Designing a nanobody against a DUF7673 domain protein

The target, a DUF7673 domain-containing protein from Burkholderiales: MATLTDKEIEALRRLIGHAKRDSGQSRRVADFLLAWWNAAQCGGFDFTSMWGCDEAIIEDMITVFAFIGRNNAYPDSLGFESDFVAIIHEWRPELEE

The starting nanobody: QVQLVESGGGSVQAGGSLRLSCAASGNTSSIKIMGWFRQGPGKEREGVASINTKLGTTYYTDSVKGRFTISQDNAKNTIYLQMNSLKPEDTAMYFCAGASRITPKDWLESYVSYWGRGTQVTVSS

Modelled complex:
Amino acid sequence: MATLTDKEIEALRRLIGHAKRDSGQSRRVADFLLAWWNAAQCGGFDFTSMWGCDEAIIEDMITVFAFIGRNNAYPDSLGFESDFVAIIHEWRPELEE
Amino acid sequence: QVQLVESGGGSVQAGGSLRLSCAASGNTSSIKIMGWFRQGPGKEREGVASINTKLGTTYYTDSVKGRFTISQDNAKNTIYLQMNSLKPEDTAMYFCAGASRITPKDWLESYVSYWGRGTQVTVSS
């Protein structure tokens, strides 16, 4: 079973925190996370959207992206289901209709 | 208040085909994803295939890709699993399942809100 390192957990937790806010950077982080969760239903992630994010957010995206590339695991199986439900409520409410 | 009723299970020789059906009744508008799990002898129950009932997007576990096809008839609130090129490893109790919200791209037990009773599929060599 895939597990995140402490560094990866902290990066992911920070991204989740950003995605739960209501700003332009928050939307970009949500797009990144939801493309991992289910791009077919939530949309993909335009890599140039990173250019609209603070450097610290970009570094966290890189850390999480590296984990995603090495592991076949989705956020719910890693213990982040409730966090991703919250992100979907904020940024993709039409999918819950 | 949702019921899921499977049918179409049975015995077949390796290389054969079977088609499973699952009819949903009750508050079917609450179901966003329907699909199939299976549990083989001595194994944990695993997701096999799922379909988003509104969008029609599908998921398949790797071991069945190219051999199994999930489909739906929304007028009948029914999904189907066409199982071709069956192998002894496909022998399992097959369960219809429904989720009340959209899910990640995989298909896990923790997503499921409603379960059917299961139908046995046996593939002999």
């Amino acid at each position: 079973m895939a597990t995140l390192t402490d560094k990866e957990i902290e990066a992911l937790r920070r991204l989740i925190g950003h995605a739960k806010r209501d700003s332009g950077q928050s939307r970009r982080v949500a797009d990144f996370l939801l493309a991992w969760w289910n791009a077919a239903q939530c949309g993909g992630f335009d890599f140039t959207s990173m250019w609209g994010c603070d450097e610290a957010i970009i570094e966290d995206m890189i850390t999480v992206f590296a984990f995603i590339g090495r592991n076949n695991a989705y956020p719910d199986s890693l213990g982040f289901e409730s966090d991703f439900v919250a992100i979907i409520h904020e940024w993709r409410p039409e999918l819950e209709e | 208040q949702v019921q899921l009723v499977e049918s179409g299970g049975g015995s077949v020789q390796a290389g054969g085909s079977l088609r499973l059906s699952c009819a949903a009744s009750g508050n079917t508008s609450s179901i966003k994803i329907m699909g199939w799990f299976r549990q083989g002898p001595g194994k944990e129950r695993e997701g096999v295939a799922s379909i988003n009932t509104k969008l029609g997007t599908t998921y398949y576990t790797d071991s069945v890709k190219g051999r199994f096809t999930i489909s739906q008839d929304n007028a009948k609130n029914t999904i189907y699993l066409q199982m071709n090129s069956l192998k002894p490893e496909d022998t399992a109790m097959y369960f219809c399942a429904g989720a009340s919200r959209i899910t990640p791209k995989d298909w896990l037990e923790s997503y499921v809100s409603y379960w059917g009773r299961g139908t046995q599929v046996t593939v002999s060599s």

The site is largely helical, taking in target Trp37, Ala40, Gln41, Asp76, Glu81, Val85 and Leu95, with Asn38, Tyr74 and Glu97 in loops. The starting binder meets it mostly through its third binding loop, CDR3, helped by CDR1 and CDR2. Numbering is sequential along each chain, not an antibody scheme. Every structure and outcome here is computed, and none comes from an assay. Each mutant is made from, and compared with, the best design so far, called the template.

1. What does p.Asp106Ile do in CDR3? It is predicted to diminish binding. Binder Asp106 rests against target Tyr74, and with isoleucine the complex cannot be modelled reliably. An aromatic neighbor is apparently not reason enough to replace a charged side chain with a hydrophobic one.

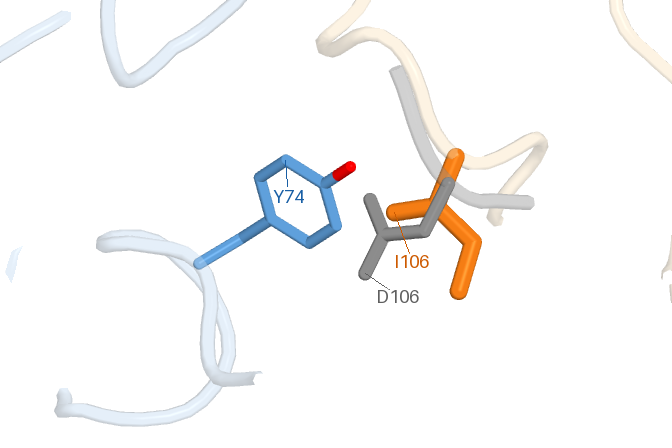
Binder p.Asp106Ile beside target Tyr74, with the old side chain gray, the new one orange and target residues blue. Throughout, dashed lines are the polar contacts of just the one model drawn; the text counts only contacts that most of the models share.

2. How does p.Lys105Gly, next door, fare? Predicted affinity rises sharply, and this mutant becomes the template. Glycine keeps the backbone hydrogen bond to the main chain of target Trp37 and trades lysine's packing against target Tyr74 for a hydrogen bond from its own backbone. Binder Pro104 also gains a backbone bond to target Asn38. Removing the side chain probably lets the loop settle closer.

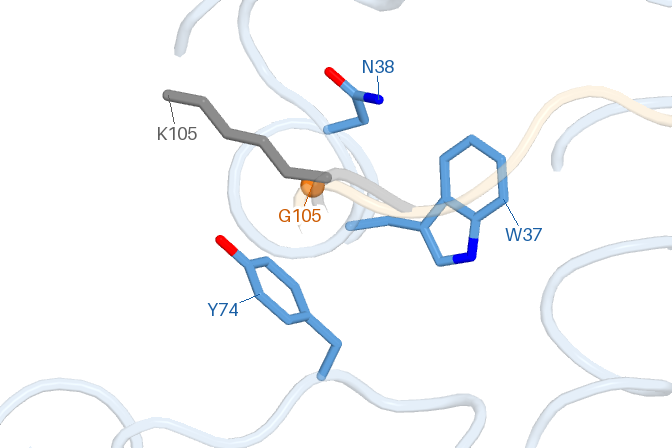
Binder p.Lys105Gly with target Trp37, Asn38 and Tyr74.

3. What follows from p.Arg101Lys in CDR3? The mutant is predicted to bind far worse. In the template, binder Arg101 forms a salt bridge with target Glu96, while the lysine version has no dependable placement. The charge is unchanged, so arginine's reach and broad hydrogen-bonding head may be what matters.

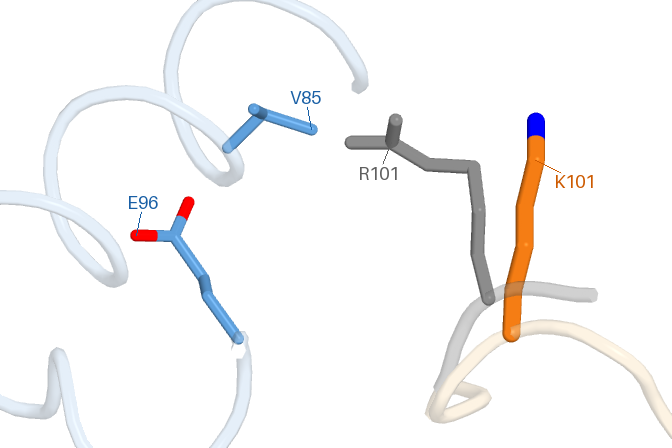
Binder p.Arg101Lys with target Val85 and Glu96.

4. And p.Leu55Ile, in CDR2? Predicted affinity is about the same, so the template stays. Both binder side chains lie against target Gln41, which suggests that either hydrophobic shape can serve here.

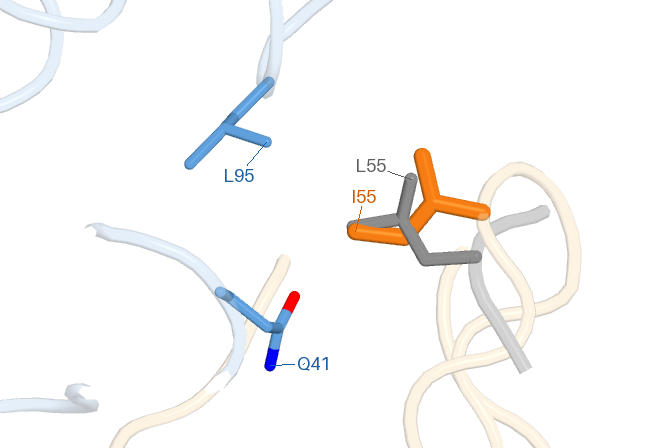
Binder p.Leu55Ile with target Gln41 and Leu95.

5. What comes of p.Ile33Asn/p.Ile102Tyr/p.Gly105Met, spanning CDR1 and CDR3? Together they are predicted to diminish binding greatly, and the modelled docking becomes uncertain. In the template, binder Ile33 grazes target Gln41, Ile102 nestles among target Trp37, Ile88 and Leu95, and Gly105 bonds through its backbone to target Trp37 and Tyr74. Added bulk could crowd the loop, but no single substitution can be blamed.

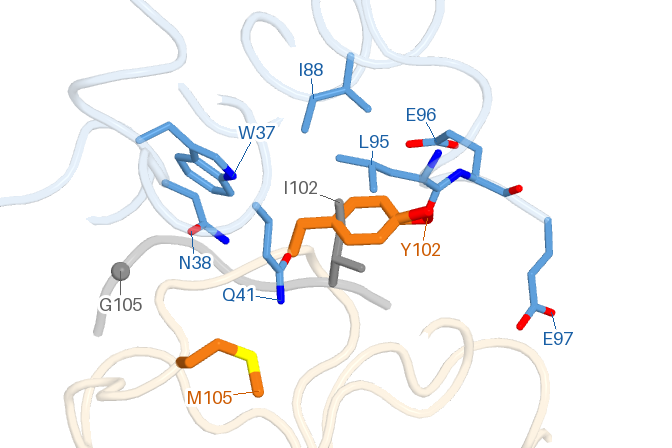
Binder p.Ile102Tyr/p.Gly105Met with target residues including Trp37, Asn38, Ile88 and Leu95.

6. What is the effect of p.Leu108Arg in CDR3? It is level with the template by the score and is not kept. Binder Leu108 has no lasting contact with the target, whereas arginine forms a salt bridge with target Asp76. The cost of taking both charges out of water may offset their attraction.

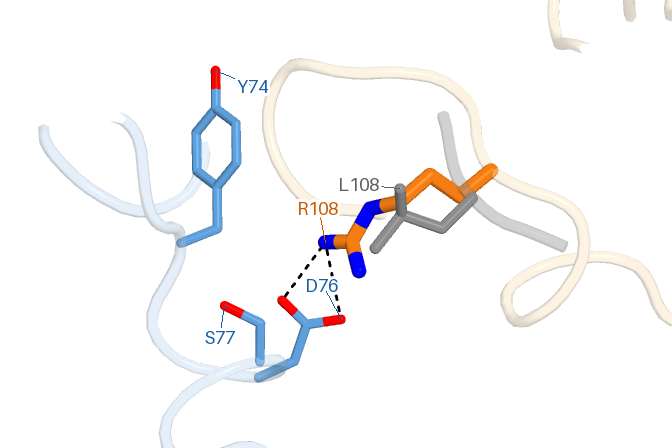
Binder p.Leu108Arg with target Tyr74, Asp76 and Ser77.

7. What if that substitution has company, in p.Asn52Ser/p.Leu108Arg/p.Tyr111His? This mutant is predicted to bind better, and all three substitutions enter the template. In CDR2, binder Ser52 leans on target Gln41 where asparagine made a hydrogen bond. In CDR3, Arg108 again pairs with target Asp76, which His111 only brushes, as tyrosine did.

The loop also adjusts: binder Ile102 and Thr103 gain backbone bonds to target Trp37, Ile102 shifts its packing from Trp37 to target Gln41, and Gly105 loses its bond to target Tyr74. Since Arg108 alone was neutral, the gain seems to need at least one of the other substitutions.

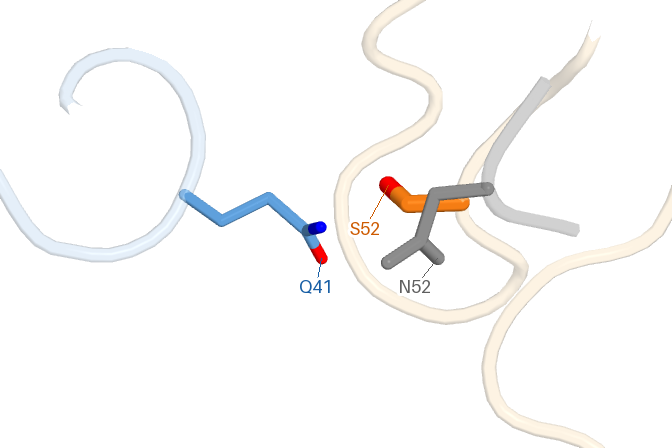
Binder p.Asn52Ser beside target Gln41.

8. How does CDR3 respond to p.Thr103Gln? Predicted affinity falls steeply. Binder Thr103 hydrogen-bonds through its backbone to target Trp37 and Asn38, and with glutamine no trustworthy complex emerges. Any residue has a backbone, so threonine's short, branched side chain may be helping to hold it in position.

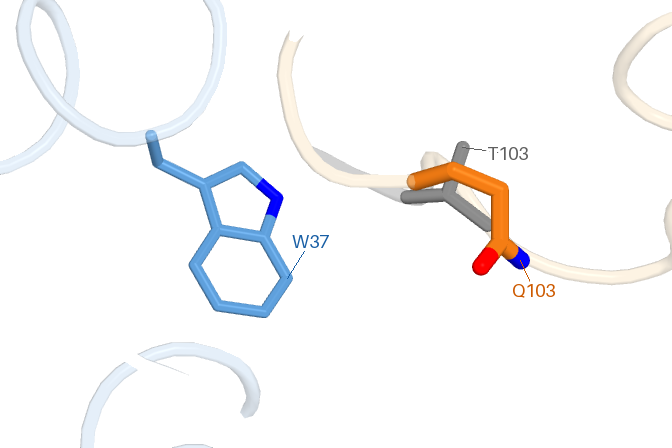
Binder p.Thr103Gln beside target Trp37.

9. What about p.Thr103Leu at the same position? It is far inferior by the score. The docking is again uncertain, leaving the bonds to target Trp37 and Asn38 unconfirmed. Neither a polar nor a hydrophobic replacement serves, which points to threonine's particular shape or its hydroxyl.

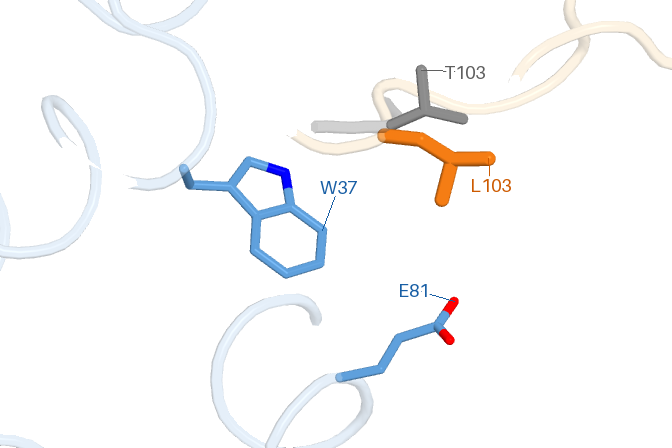
Binder p.Thr103Leu with target Trp37 and Glu81.

10. Where does p.Ile33Gln/p.Pro104Gly/p.Asp106Ala lead? The mutant is predicted to bind much worse and has no settled orientation. In the template, binder Pro104 sits against target Trp37, Tyr74 and Asp76 and bonds through its backbone to Asn38. Binder Asp106 also meets Tyr74, and Ile33 skims target Gln41. Losing the proline ring plausibly costs both packing and rigidity, though its share is not isolated.

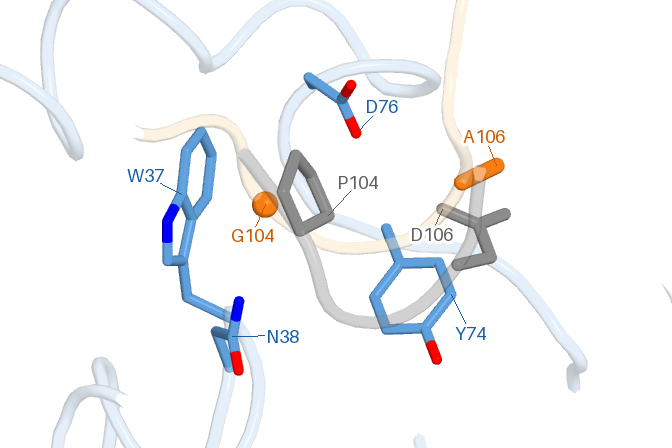
Binder p.Pro104Gly/p.Asp106Ala with target Trp37, Asn38, Tyr74 and Asp76.

11. What happens with p.Ile33Val/p.Leu55Ile/p.Asp106Asn, one change in each CDR? Predicted affinity drops a long way. The template has binder Ile33 near target Gln41, Leu55 against Gln41 and Leu95, and Asp106 against Tyr74, but the mutant cannot be placed with confidence. Ile55 was neutral earlier, which casts suspicion on the other substitutions, although the template has changed since then.

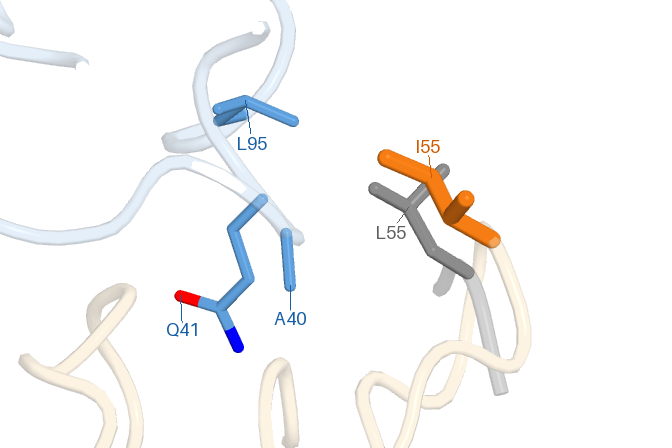
Binder p.Leu55Ile with target Ala40, Gln41 and Leu95.

12. What does p.Ile33Leu do alone in CDR1? It is predicted to diminish binding. Binder Leu33 presses against target Gln41, which isoleucine only grazes, so the contacts do not explain the loss. More contact need not mean a better design.

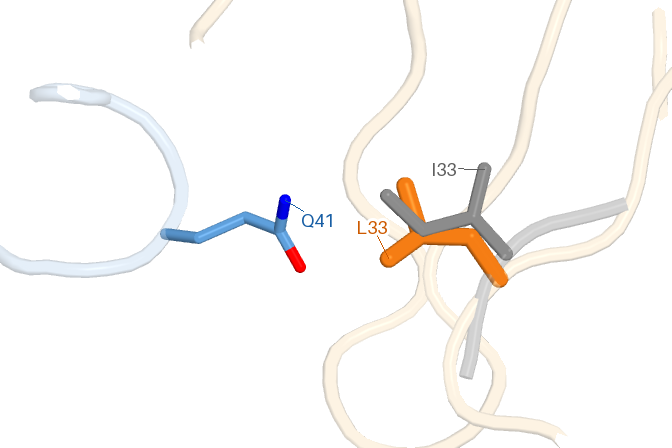
Binder p.Ile33Leu beside target Gln41.

13. How does p.Leu55Phe/p.Thr57Met/p.Thr103Ala compare? It is far inferior by the score, with no reliable binding geometry. In the template's CDR2, Leu55 covers target Gln41 and Leu95, and Thr57 meets target Ala40. Both grow larger, while binder Thr103, whose backbone holds target Trp37 and Asn38, shrinks. The result fits the earlier sensitivity at position 103, but crowding in CDR2 could also contribute.

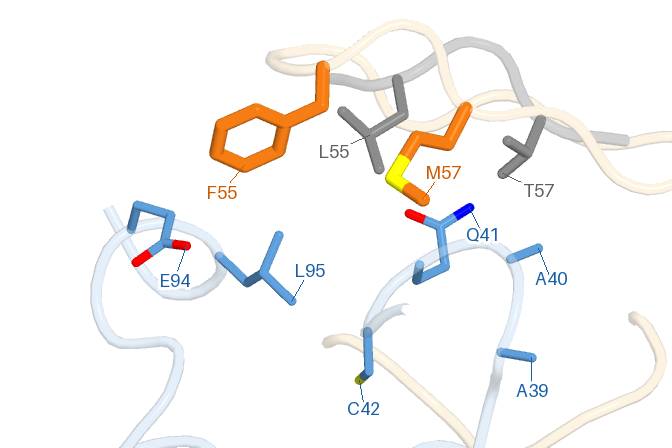
Binder p.Leu55Phe/p.Thr57Met with target residues including Ala40, Gln41 and Leu95.

14. What does p.Gly105Met do by itself? The mutant is predicted to bind worse. Methionine keeps the backbone bond to target Trp37 and adds packing against target Asn38, Ala40 and Tyr74, but binder Pro104 loses its backbone bond to Asn38. That bond was also absent with lysine at 105, suggesting that a long side chain here disturbs the loop's fit.

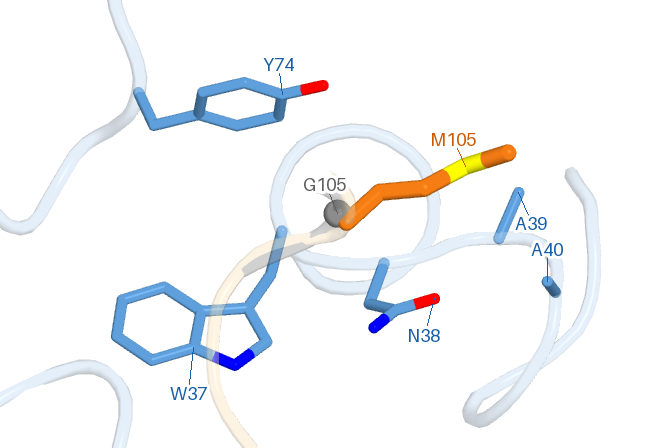
Binder p.Gly105Met with target Trp37, Asn38, Ala40 and Tyr74.

15. And p.Ser110Val, further along CDR3? Predicted affinity falls sharply. Binder Ser110 lightly touches target Asp76, and valine has no persistent contact with the target. So faint a contact hardly explains the drop, though a small polar residue may better suit the acidic surroundings or the loop's shape.

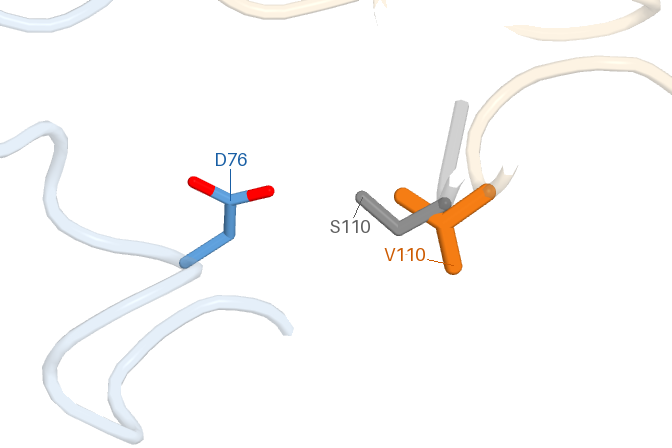
Binder p.Ser110Val beside target Asp76.

16. What results from p.Pro104Leu/p.Gly105Val/p.Asp106Leu? The set is predicted to diminish binding severely, and no convincing complex forms in the model. Binder Pro104, Gly105 and Asp106 together fit against target Trp37, Asn38, Tyr74 and Asp76. A run of bulky hydrophobic residues probably cannot reproduce their turn, though the individual effects are unresolved.

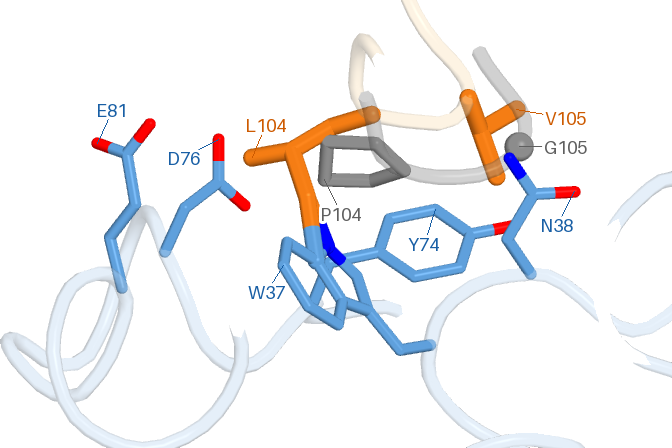
Binder p.Pro104Leu/p.Gly105Val with target residues including Trp37, Asn38, Tyr74 and Asp76.

17. How does p.Ile33Thr fare in CDR1? It is predicted to boost binding and joins the template. Binder Thr33 gives up isoleucine's faint contact with target Gln41, while binder His111 gains a hydrogen bond to target Asp76. The benefit therefore looks indirect, perhaps through how the loops sit together. It does not establish a rule about size or polarity, since asparagine, glutamine and valine here all belonged to poorer combinations.

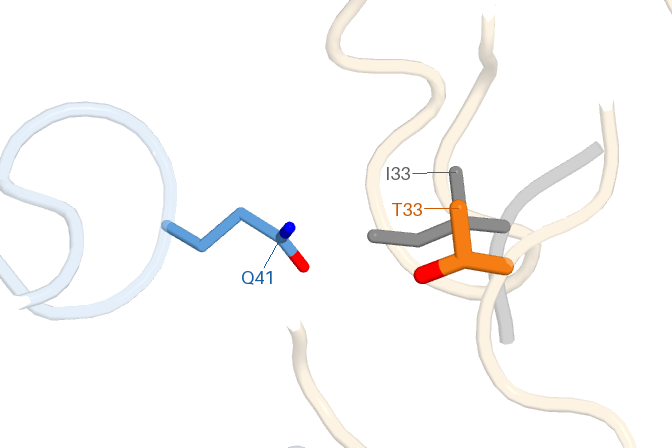
Binder p.Ile33Thr beside target Gln41.

18. What does p.Lys54Trp do in CDR2? The mutant is predicted to bind far worse, and its placement is uncertain. Binder Lys54 donates a hydrogen bond to the backbone of target Glu94. A rigid, neutral tryptophan is unlikely to match the reach of that flexible amine or its attraction to nearby glutamates.

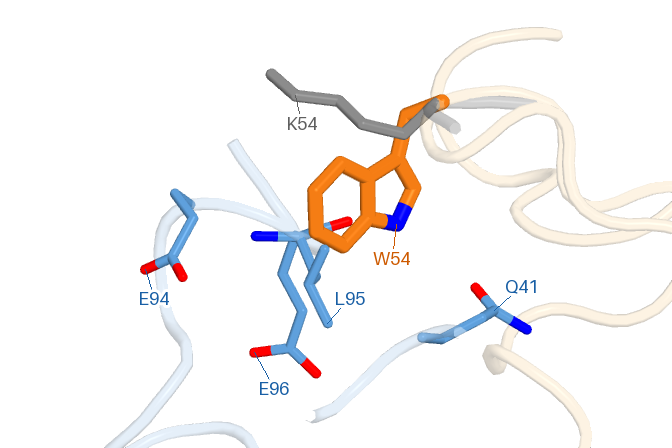
Binder p.Lys54Trp, laid onto the earlier design's pose, with target Gln41, Glu94, Leu95 and Glu96.

The best design is mutant 17, which carries p.Ile33Thr/p.Asn52Ser/p.Lys105Gly/p.Leu108Arg/p.Tyr111His. It is predicted to bind far better than the start, with a confidently modelled interface.

Its sequence: QVQLVESGGGSVQAGGSLRLSCAASGNTSSIKTMGWFRQGPGKEREGVASISTKLGTTYYTDSVKGRFTISQDNAKNTIYLQMNSLKPEDTAMYFCAGASRITPGDWRESHVSYWGRGTQVTVSS

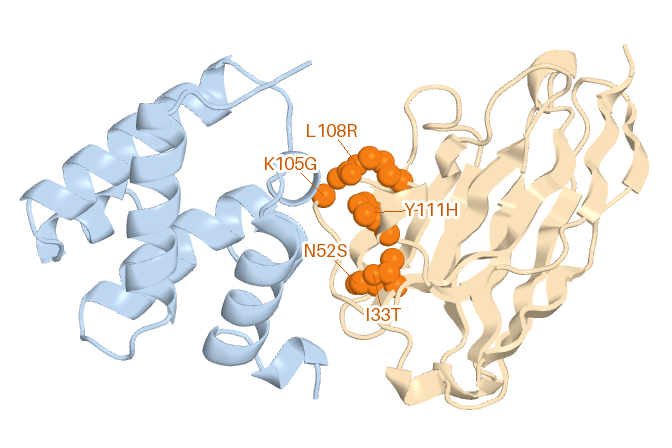
The whole final complex, with the target pale blue, the binder pale orange and side chains that differ from the start as orange spheres.

What does this target want from a binder? The predictions favor a CDR3 whose backbone, from 102 to 105, hydrogen-bonds to target Trp37 and Asn38. That stretch has hydrophobic Ile102 against target Ile88 and Leu95, compact Thr103, rigid Pro104 against target Trp37 and Tyr74, and glycine at 105, followed by Asp106 beside Tyr74.

Around this core they favor positive and polar side chains facing the target's acidic residues. Binder Arg101 pairs with Glu81 in the final model, Arg108 and His111 engage Asp76, and Lys54 and Lys32 reach the backbones of Glu94 and Glu96. Near target Gln41, the preferred design has small Ser52 and aliphatic Leu55, with Thr33 making no steady contact.

The predictions argue against long side chains at binder position 105, replacing Thr103, lysine at 101, leucine at 33, and hydrophobic substitutions for Lys54, Asp106 or Ser110. Above all, they disfavor extra packing that comes at the expense of the loop's backbone hydrogen bonds.